The target is an inovirus Gp2 family protein from Victivallales, and the binder is an antibody Fv made of one heavy-chain and one light-chain domain.
Target sequence: MSKLAITRDSNYRDYPLLDYNGPGKGFYTAILDRLIDRLEYQLSVHGKVLMIRLVAKYPDEVDAEKSNQCFQYFMEEYRRKLMMHGFSPQYVWVREQHTSKNPHYHFVLFLDANRIQYFNRMKEAKWLWVKAICKFNPGAQAMISPHLIHKDQSVYHSQQINHGLIVTRNNRALQEEAIRFGSYIAKINTKEATPFNCNCFHASQLPETERG
Starting binder, with residues numbered sequentially along each chain: VH: DVQLQESGPSLVKPSQTLSLTCSVTGDTKSLYKPSWIRKFPGNRLEYMGYVDKDGKPYYNPSLKSRISITRDTSKNQYYLDLNSVTTEDTATYYCANGGLVYWGQGTLVTVSA VL: DIVLTQSPATLSVTPGNSVSLSCRASQSDPYLYHWYQQKSHESPRLLIKAESFRASGIPSRFSGSGSGTDFTLSINSVETEDFGMYFCQQQYDDRLTFGGGTKLEIK

Predicted complex (target, then binder):
């Protein structure tokens, strides 16, 4: 957990990485690999990929458990929902906690852009997350605000990408942009607070060739 | 656990303001957006609104022009003011935590001349 | 905006038999649904949270199910202490709406 390999280079596997300021600059290569592998897989199968970056938070009044059980439940339920829509989801998520009492979960989705070109599934995510919190936190059944999941604003600078970034197999510049923005979740500077014996990231399983 | 108890007048005249207090004891960590709910004759329940820890309220749109929900954190008390009442506001009034898991016992308020 | 219709309005049952109570919403997802019991002279008690999760201390004879606009509270082998009012409650953002209730009474 504390000995994951890092890179401080501006590029990794021929993809540019996000340029950010702060002490302890660098990226966990294991997380970058999961992002790159899932993008490349989805492009190989679908040719067009919708990428979106999301964050899930706990309400201030909840003392989050020290495990990832609540978020893992949410992510599996959401993955199932996206599969039922035919969107062929792949994901990578990370647990982050700096000074707050509760962790944040950042996650990236890679969806089949032949089936969805405009990310309109935020309401489902919001309510599935509230439902997961209700399951794992006995006093929280009436979490009145669903605004505990939101989009990462740095990805949505224009009208065309504020509902997801569409990446095609034949456009390397968009593939580079996707990894540059996705690399944000691989930053090292907020993952040191992960509880002992708790994974700080996870990714969806790829079919056969990526297990290798 | 948290315990909640409503207090205030049992009789209010039409056009006056109904004012109730919710007093809270026990573990206030479970309170999360303390809320007011009322039950009309005929067993209909209506969620009235809440106030959060920063003092920001939410009100049911059907009541928005007449309702105020406030708090005094130093006293662990939460307040309901309902302006310009009519006989249709006759109900049992409950306070509850935001999860609607812990409820007060309720207080009947009758609006009549 | 949201109307919750509970049916039947009154349900008569002999203890030992099983029943199902219906809650139908006028609009579908993305709402959460909860179930409450209220006996005479008592405050409401949470039974089922988020459609299917039993609240703490609720007997296993109570279960919830449903999706979309149709939700069901099931009580297997009704006991004499189960008679009273049952309410479904919808949560949508900051709006909480209660259904009109079903009275469960002895046959």
């Amino acid at each position: 957990m504390s000995k994951l390999a890092i890179t401080r280079d501006s590029n990794y596997r021929d993809y540019p990485l996000l340029d950010y300021n702060g002490p302890g600059k660098g990226f966990y290569t294991a997380i970058l690999d999961r992002l790159i592998d899932r993008l490349e897989y989805q492009l190989s199968v679908h040719g067009k990929v919708l990428m979106i970056r999301l964050v899930a938070k706990y309400p201030d009044e909840v003392d989050a458990e020290k495990s990832n059980q609540c978020f893992q439940y949410f992510m599996e339920e959401y993955r199932r929902k996206l599969m039922m829509h035919g969107f062929s989801p792949q994901y990578v998520w990370v647990r982050e906690q700096h000074t707050s009492k509760n962790p944040h979960y950042h996650f990236v989705l890679f969806l089949d852009a032949n089936r969805i070109q405009y990310f309109n599934r935020m309401k489902e995510a919001k309510w599935l997350w509230v439902k997961a919190i209700c399951k794992f936190n006995p006093g929280a059944q009436a979490m009145i605000s669903p605004h505990l999941i939101h989009k990462d604003q740095s990805v949505y600078h224009s009208q065309q990408i504020n509902h997801g970034l569409i990446v095609t197999r034949n456009n390397r510049a968009l593939q580079e942009e996707a990894i540059r923005f996705g690399s944000y979740i691989a930053k090292i500077n907020t993952k040191e607070a992960t509880p002992f014996n708790c994974n700080c990231f996870h990714a969806s399983q790829l079919p056969e060739t990526e297990r290798g | 656990d948290v315990q909640l108890q409503e207090s205030g007048p049992s009789l209010v005249k039409p056009s006056q303001t109904l004012s109730l207090t919710c007093s809270v004891t026990g573990d206030t960590k479970s309170l999360y957006k303390p809320s007011w709910i009322r039950k009309f004759p005929g067993n209909r329940l209506e969620y009235m609104g809440y106030v959060d820890k920063d003092g920001k309220p939410y009100y049911n749109p059907s009541l928005k022009s007449r309702i105020s929900i406030t708090r005094d954190t130093s006293k662990n008390q939460y307040y309901l003011d309902l302006n310009s009442v009519t006989t249709e506001d006759t109900a049992t009034y409950y306070c509850a935590n935001g999860g609607l898991v812990y409820w007060g016992q309720g207080t009947l308020v009758t609006v009549s001349a | 905006d949201i109307v919750l219709t509970q049916s039947p309005a009154t349900l008569s049952v002999t203890p030992g038999n099983s029943v199902s109570l219906s809650c139908r919403a006028s609009q579908s997802d993305p709402y959460l649904y909860h179930w409450y019991q209220q006996k005479s002279h008592e405050s409401p008690r949470l039974l089922i949270k988020a459609e299917s999760f039993r609240a703490s201390g609720i007997p296993s004879r109570f279960s919830g199910s449903g999706s979309g606009t149709d939700f069901t509270l099931s009580i297997n082998s009704v006991e004499t202490e189960d008679f009273g009012m049952y309410f479904c409650q919808q949560q949508y953002d900051d709006r909480l709406t209660f259904g009109g209730g079903t009275k469960l009474e002895i046959k």
The structures and the binding outcomes described here all come from computation on predicted models; none of them has been measured.

Problem: Light-chain Asp93 sits in CDR-L3. What happens to predicted binding if the mutation D93G removes its side chain?

Solution: The mutation is predicted to be damaging, so the starting design stays as the running best. Asp93 rests against target Pro146, whereas Gly93 makes only slight contact with target Met143. Elsewhere, heavy-chain Lys53 loses its salt bridge with target Asp60, and light-chain Gln91 loses its packing against target Trp127. A likely reason is that glycine has no side chain with which to replace the lost contact.

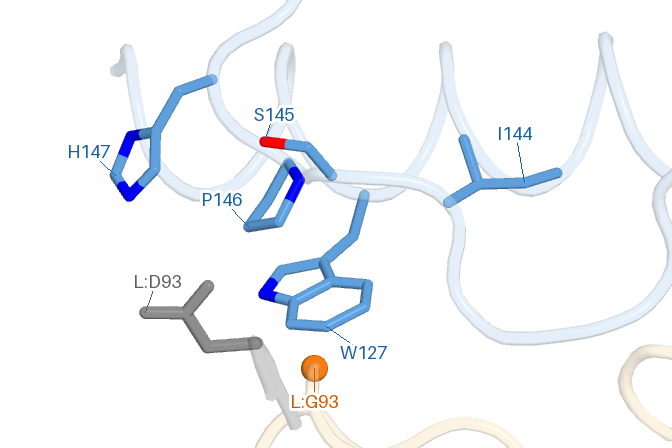
Light-chain D93G, with the old side chain in gray, the new one in orange and target residues Trp127, Ile144, Ser145, Pro146 and His147 in blue. Here and below, any dashes link polar atoms that lie close in one sampled model; some don't hold up in repeat predictions, and the text doesn't count them.

Problem: Two positions along the same loop is light-chain Arg95. Does the mutation R95G help, hurt or make no difference?

Solution: R95G is predicted to be advantageous and becomes the running best. Arg95 has no lasting contact with the target, and Gly95 merely grazes target Met143. The binder also shifts its position on the target. Heavy-chain Leu100 now packs against Met143 and light-chain Leu46 against target Ala142, while the side chain of light-chain Lys49 trades a hydrogen bond to the backbone of target Cys134 for one to the backbone of Asn137. Light-chain Asp93 lets go of Pro146. Perhaps losing a bulky, charged side chain that has no partner lets the surfaces settle together, though the contacts alone don't prove it.

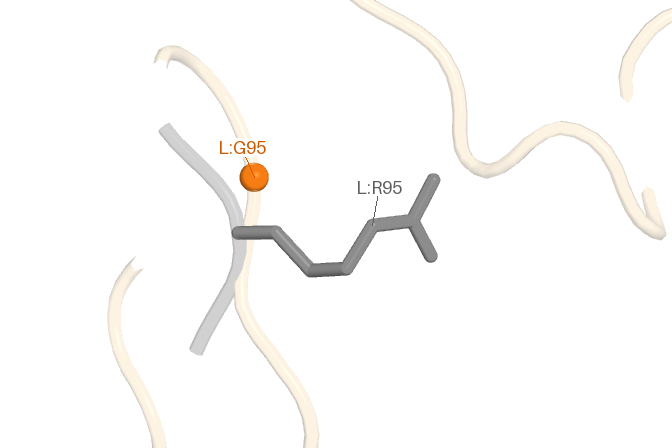
Light-chain R95G, with no target residue close enough to be drawn.

Problem: Now take two light-chain mutations together, L32I + Y92P, the first in CDR-L1 and the second in CDR-L3. Can the running best absorb both?

Solution: No; the pair scores below the running best and is dropped. Ile32 keeps the contacts of Leu32 with target Trp127, Val130 and Lys131, and residue 92 only brushes Trp127 both before and after. The visible losses are in the heavy chain: the backbone of Gly99 gives up a hydrogen bond to target Gln141, Val101 leaves Gln141, and Leu100 leaves Met143. Proline's rigidity might disturb the loop, but this step cannot separate the two mutations.

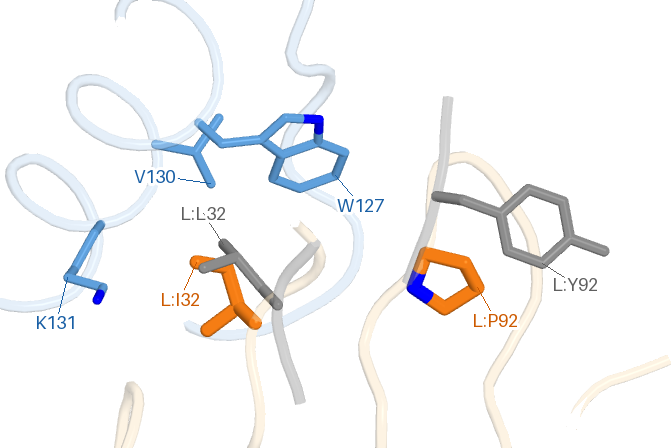
Light-chain L32I and Y92P, with target residues Trp127, Val130 and Lys131.

Problem: L32I returns, this time beside a CDR-H1 mutation: heavy-chain Y32K + light-chain L32I. Where does this pair land?

Solution: It is predicted to be tolerated, level with the running best, which stays unchanged. Heavy-chain Tyr32 packs against target Glu61, and Lys32 forms a salt bridge with it instead, as opposite charges allow. Light-chain Ile32 again keeps all three of leucine's contacts. Heavy-chain Gly99 loses its backbone hydrogen bond to Gln141, and light-chain Ser56 now bonds to target Pro138 through its backbone rather than its side chain. Since L32I does no net harm in this company, Y92P becomes the likelier culprit in the previous pair, though not a proven one.

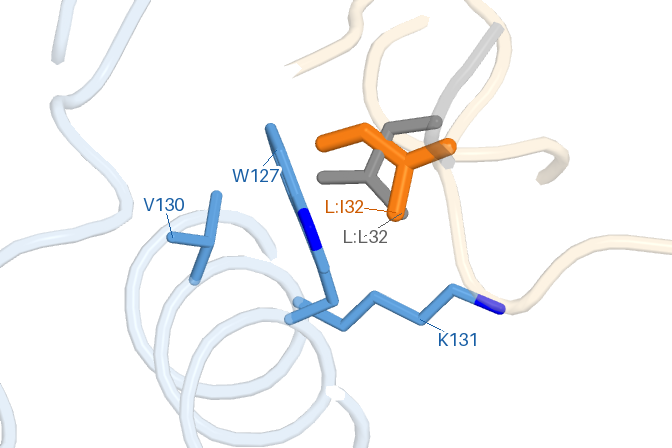
Light-chain L32I, with target residues Trp127, Val130 and Lys131.

Problem: Light-chain Tyr31, in CDR-L1, is an aromatic residue. What does the mutation Y31R do?

Solution: Very little overall: the prediction is neutral, and the running best keeps Tyr31. Tyr31 packs against target Trp127, while Arg31 lies near target Lys123, where like charges should repel. Against that, light-chain Asp29 gains a salt bridge with Lys123 and heavy-chain Asn97 a hydrogen bond to Gln141. Three contacts go: the backbone hydrogen bond of heavy-chain Gly99 to Gln141, the packing of light-chain Pro30 on Trp127, and the side-chain hydrogen bond of light-chain Ser56 to the backbone of Pro138. Gains and losses seem to cancel.

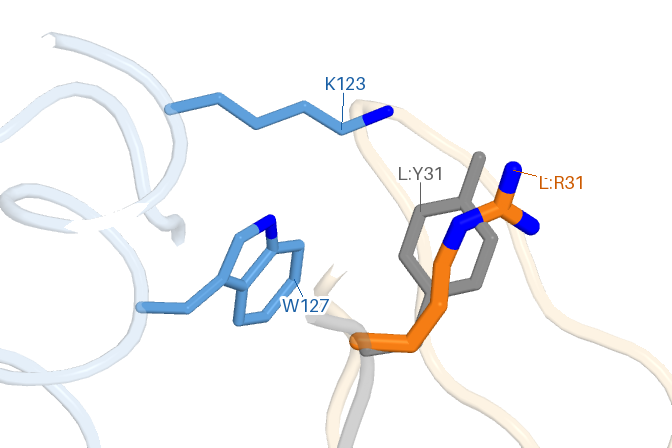
Light-chain Y31R, with target residues Lys123 and Trp127.

Problem: Suppose Y31R is joined by a mutation in CDR-L2, giving light-chain Y31R + S52E. Does the answer change?

Solution: It does. The pair is predicted to strengthen binding, and both mutations carry forward in the new running best. Ser52 has no lasting target contact, whereas Glu52 packs against target Lys131 and forms a salt bridge with it. Arg31 again sits near Lys123, and Asp29 again pairs with that lysine; heavy-chain Leu100 loses Met143. Because Y31R alone is neutral, the acid at position 52 probably supplies the gain, although the two may also work together.

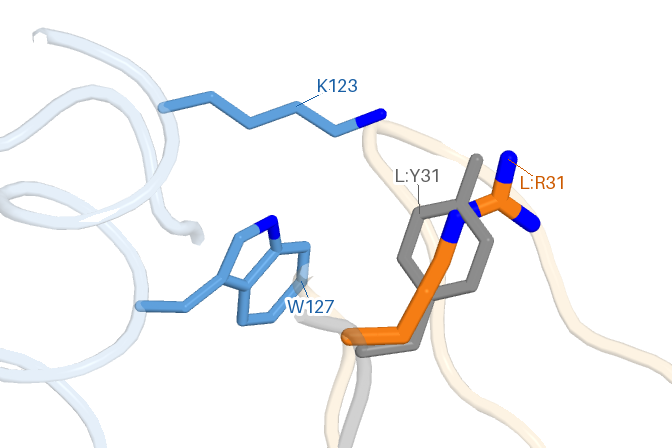
Light-chain Y31R, with target residues Lys123 and Trp127.

Problem: Next come two mutations to basic residues, light-chain P30R + L96K, in CDR-L1 and CDR-L3. How do they fare?

Solution: They are predicted to be severely damaging, scoring far below the running best. Pro30 packs against target Lys123 and Glu124 and gives a backbone hydrogen bond to Trp127; Arg30 keeps only faint contact with Lys123 and Trp127. Leu96 packs against Met143, which Lys96 hardly meets. The salt bridge of light-chain Asp29 with Lys123 disappears too, as does the packing of Gln91 on Trp127. New contacts from heavy-chain Tyr32 to Met143 and light-chain Leu32 to Ile144 do not compensate. Added positive charge probably suits this lysine-bearing surface poorly, but the blame cannot be divided between the two.

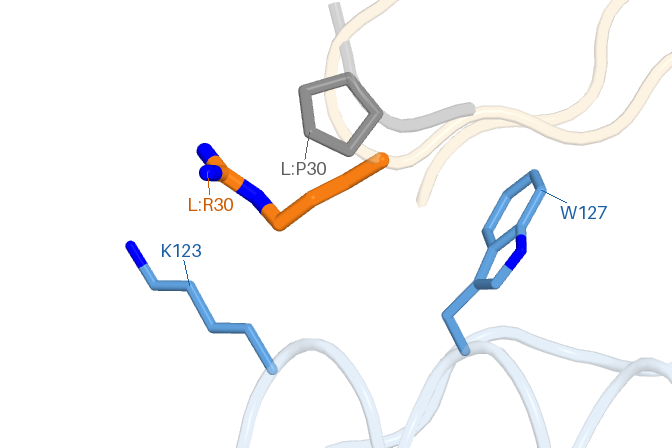
Light-chain P30R, with the old binder laid onto the new pose and target residues Lys123 and Trp127 drawn.

Problem: Heavy-chain Lys33 sits in CDR-H1. What does an aromatic replacement, K33Y, bring?

Solution: The mutation is predicted to be tolerated, with no clear gain, so Lys33 stays. Lys33 has no lasting target contact, yet Tyr33 makes a hydrogen bond to Glu61 and packs against Gln141. Heavy-chain Leu100 also regains Met143, while light-chain Lys49 loses its packing on Cys134. The contacts look better than the outcome, and they don't explain why.

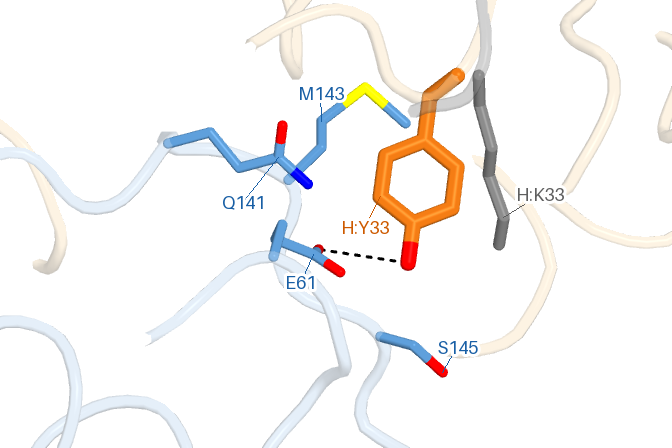
Heavy-chain K33Y, with target residues Glu61, Gln141, Met143 and Ser145.

Problem: In CDR-H3, heavy-chain Leu100 lies close to Met143. Does it matter if L100P makes it a proline?

Solution: Hardly; the mutant scores about level with the running best, which is kept. Leu100 touches Met143 only lightly here, and Pro100 has no lasting contact. Heavy-chain Tyr32 gains a side-chain hydrogen bond to the backbone of target Ser145, while light-chain Asp29 loses its salt bridge with Lys123. A side chain that contributes little is probably cheap to replace.

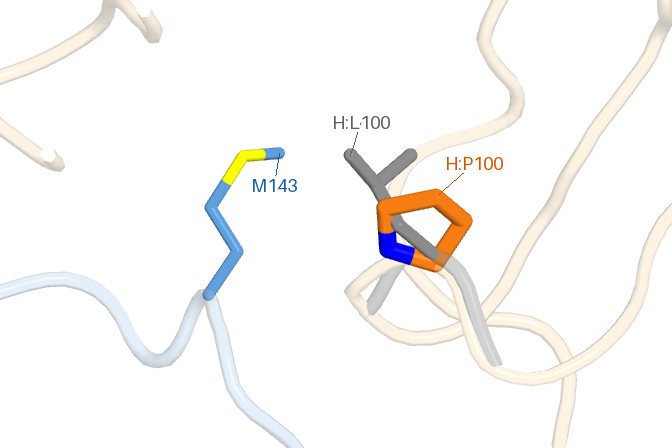
Heavy-chain L100P, with target residue Met143.

Problem: Light-chain Leu96 sits at the end of CDR-L3. Is the shorter side chain of L96A an asset or a liability?

Solution: An asset, by prediction: L96A scores above the running best and replaces it. Ala96 still packs against Met143, as Leu96 does. Around it, heavy-chain Leu100 now packs against Met143 and light-chain Asp93 against Pro146. The smaller side chain may make room for these neighbors while staying nonpolar.

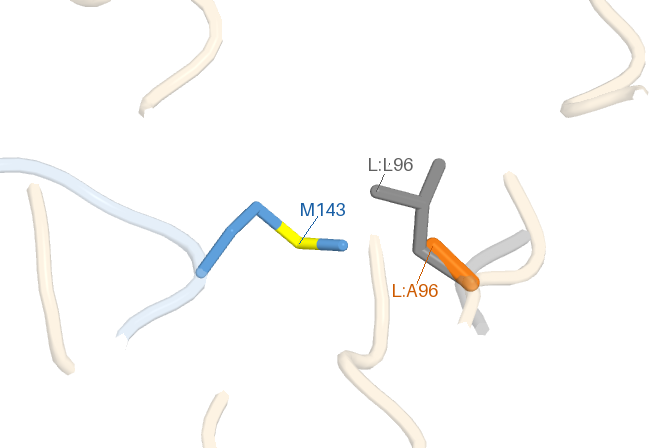
Light-chain L96A, with target residue Met143.

Problem: Heavy-chain position 32 in CDR-H1 comes up again, now with Y32V. Is the aromatic ring needed?

Solution: Apparently not, since the mutation is predicted to be neutral; the running best keeps Tyr32. Both Tyr32 and Val32 pack against Glu61. Heavy-chain Lys29 ends up near target Lys101, an unhelpful meeting of like charges, but a minor one by this result. The preserved packing probably explains the tie.

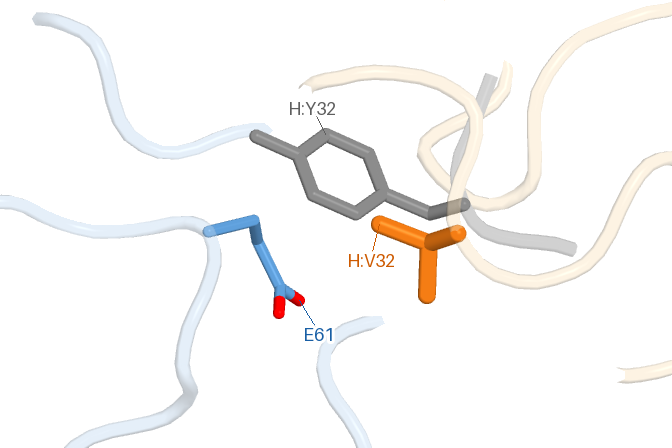
Heavy-chain Y32V, with target residue Glu61.

Problem: Heavy-chain K33R swaps one basic residue for another in CDR-H1. Does the change register?

Solution: Scarcely: it is predicted to be tolerated, and Lys33 remains. Lys33 makes slight contact with Ser145, and Arg33 makes equally slight contact with Ser145 and Met143. With charge conserved and little contact at stake, a tie is unsurprising.

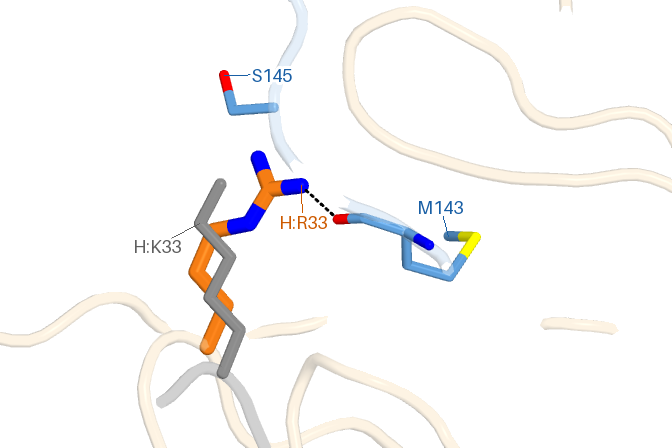
Heavy-chain K33R, with target residues Met143 and Ser145.

Problem: Consider light-chain L32N + E52L, which puts a polar residue in CDR-L1 and a nonpolar one in CDR-L2. What follows?

Solution: The pair is predicted to weaken binding and is not kept. Leu32 packs against Trp127, Val130 and Lys131, but Asn32 holds only Trp127. Glu52 gives up both its packing and its salt bridge with Lys131, and Leu52 finds no lasting contact. Pro30 also leaves Trp127. Leucine cannot replace the lost charge pairing, though the share due to each mutation stays unknown.

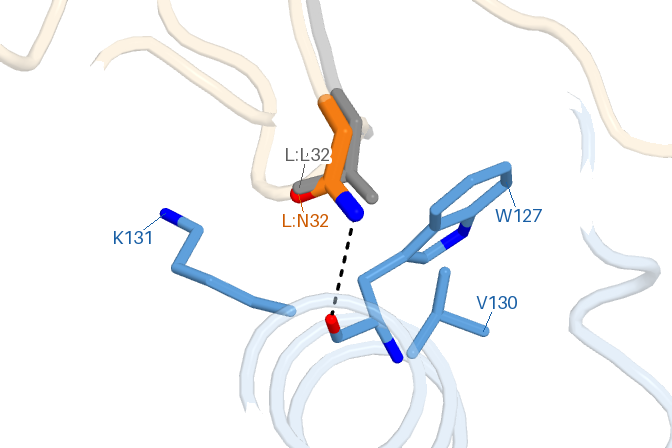
Light-chain L32N, with target residues Trp127, Val130 and Lys131.

Problem: Light-chain Gly95 now meets the opposite kind of change, G95Y, which adds a large aromatic side chain. Is there a use for it?

Solution: Not according to the prediction, which places G95Y below the running best. Tyr95 touches Met143 as faintly as Gly95 does. Meanwhile Asp29 loses its salt bridge with Lys123, and Arg31 moves away from both Lys123 and Trp127; a new backbone hydrogen bond from Pro30 to Trp127 does not make up for this. The added bulk probably disturbs its surroundings without earning a contact.

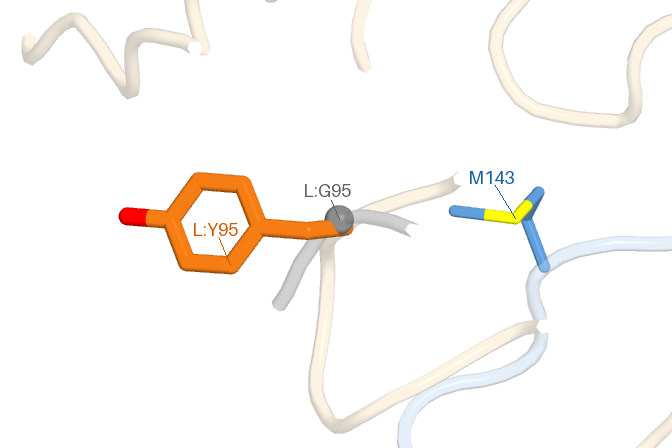
Light-chain G95Y, with target residue Met143.

Problem: Heavy-chain G99E + light-chain A50V changes CDR-H3 and CDR-L2 at once. Can the running best take it?

Solution: It cannot; the pair is predicted to be severely damaging. Gly99 shares a backbone-to-backbone hydrogen bond with Ala142, and Glu99 instead bonds to and packs against Gln141. Val50 keeps alanine's contact with Cys134 and adds Lys131. Heavy-chain Tyr32 loses Glu61, and Asn97 and Val101 both lose Gln141. The heavy-chain losses make G99E the natural suspect, but A50V is never tested alone.

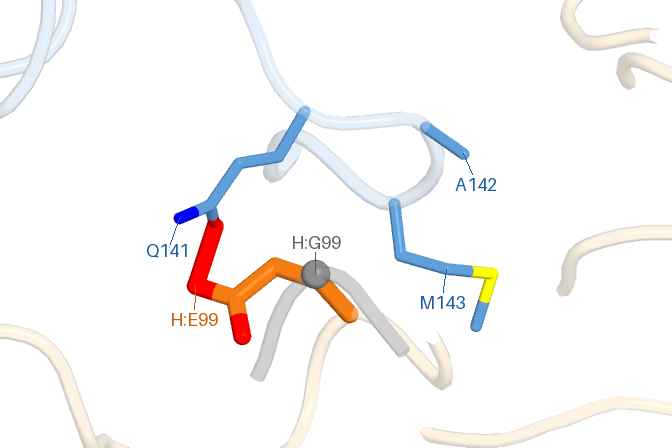
Heavy-chain G99E, with target residues Gln141, Ala142 and Met143.

Problem: Next to that glycine is heavy-chain Gly98. What does the long, charged side chain of G98K do?

Solution: It is predicted to be tolerated, level with the running best, which is left as it is. Gly98 lightly touches Ala142 and Met143, while the side chain of Lys98 makes a hydrogen bond to the backbone of Met143. Light-chain Pro30 loses its packing on Trp127, which may offset the gain.

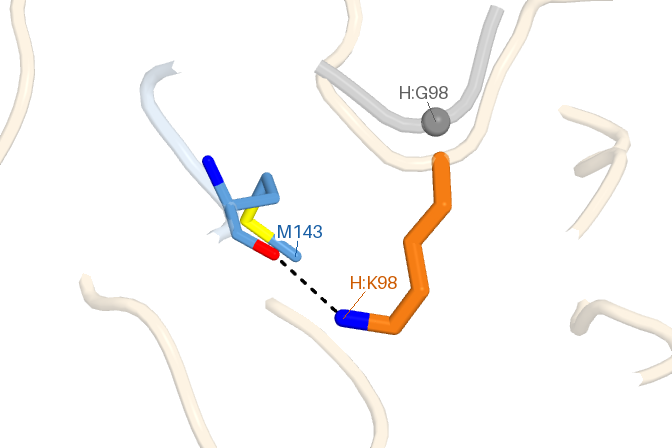
Heavy-chain G98K, with target residue Met143.

The best design overall is therefore the one reached with L96A. It carries light-chain Y31R + S52E + R95G + L96A and is predicted to score far above the starting design.
Final design: VH: DVQLQESGPSLVKPSQTLSLTCSVTGDTKSLYKPSWIRKFPGNRLEYMGYVDKDGKPYYNPSLKSRISITRDTSKNQYYLDLNSVTTEDTATYYCANGGLVYWGQGTLVTVSA VL: DIVLTQSPATLSVTPGNSVSLSCRASQSDPRLYHWYQQKSHESPRLLIKAEEFRASGIPSRFSGSGSGTDFTLSINSVETEDFGMYFCQQQYDDGATFGGGTKLEIK

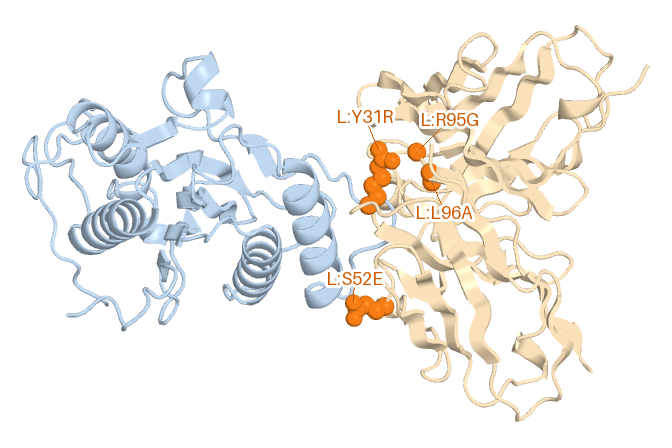
The whole final complex, with the target in pale blue, the binder in pale orange and the side chains that differ from the start as orange spheres.

What does this target want from a binder? The predictions favor acidic light-chain residues facing its lysines: Asp29 toward Lys123, and Glu51 and Glu52 toward Lys131. Beside them, light-chain position 32 favors a nonpolar side chain against Trp127 and Val130; leucine serves, and isoleucine looks acceptable. Pro30 is worth keeping, though its one replacement is tested only alongside L96K.

In CDR-L3, the predictions favor Asp93 over glycine, glycine at 95 over both arginine and tyrosine, and small, nonpolar alanine at 96 over leucine. In the heavy chain, Gly99 is best left alone, with the doubt that its only test includes A50V. Positions 32, 33, 98 and 100 accept every change tried, so they offer freedom rather than clear gains.

What should be avoided is bulk at light-chain 95, extra positive charge at light-chain 30 and 96 together, and the loss of the acid at 52 along with the nonpolar residue at 32. Arg31 is a caution against simple rules: it sits near Lys123, yet is neutral alone and part of a favorable pair with Glu52.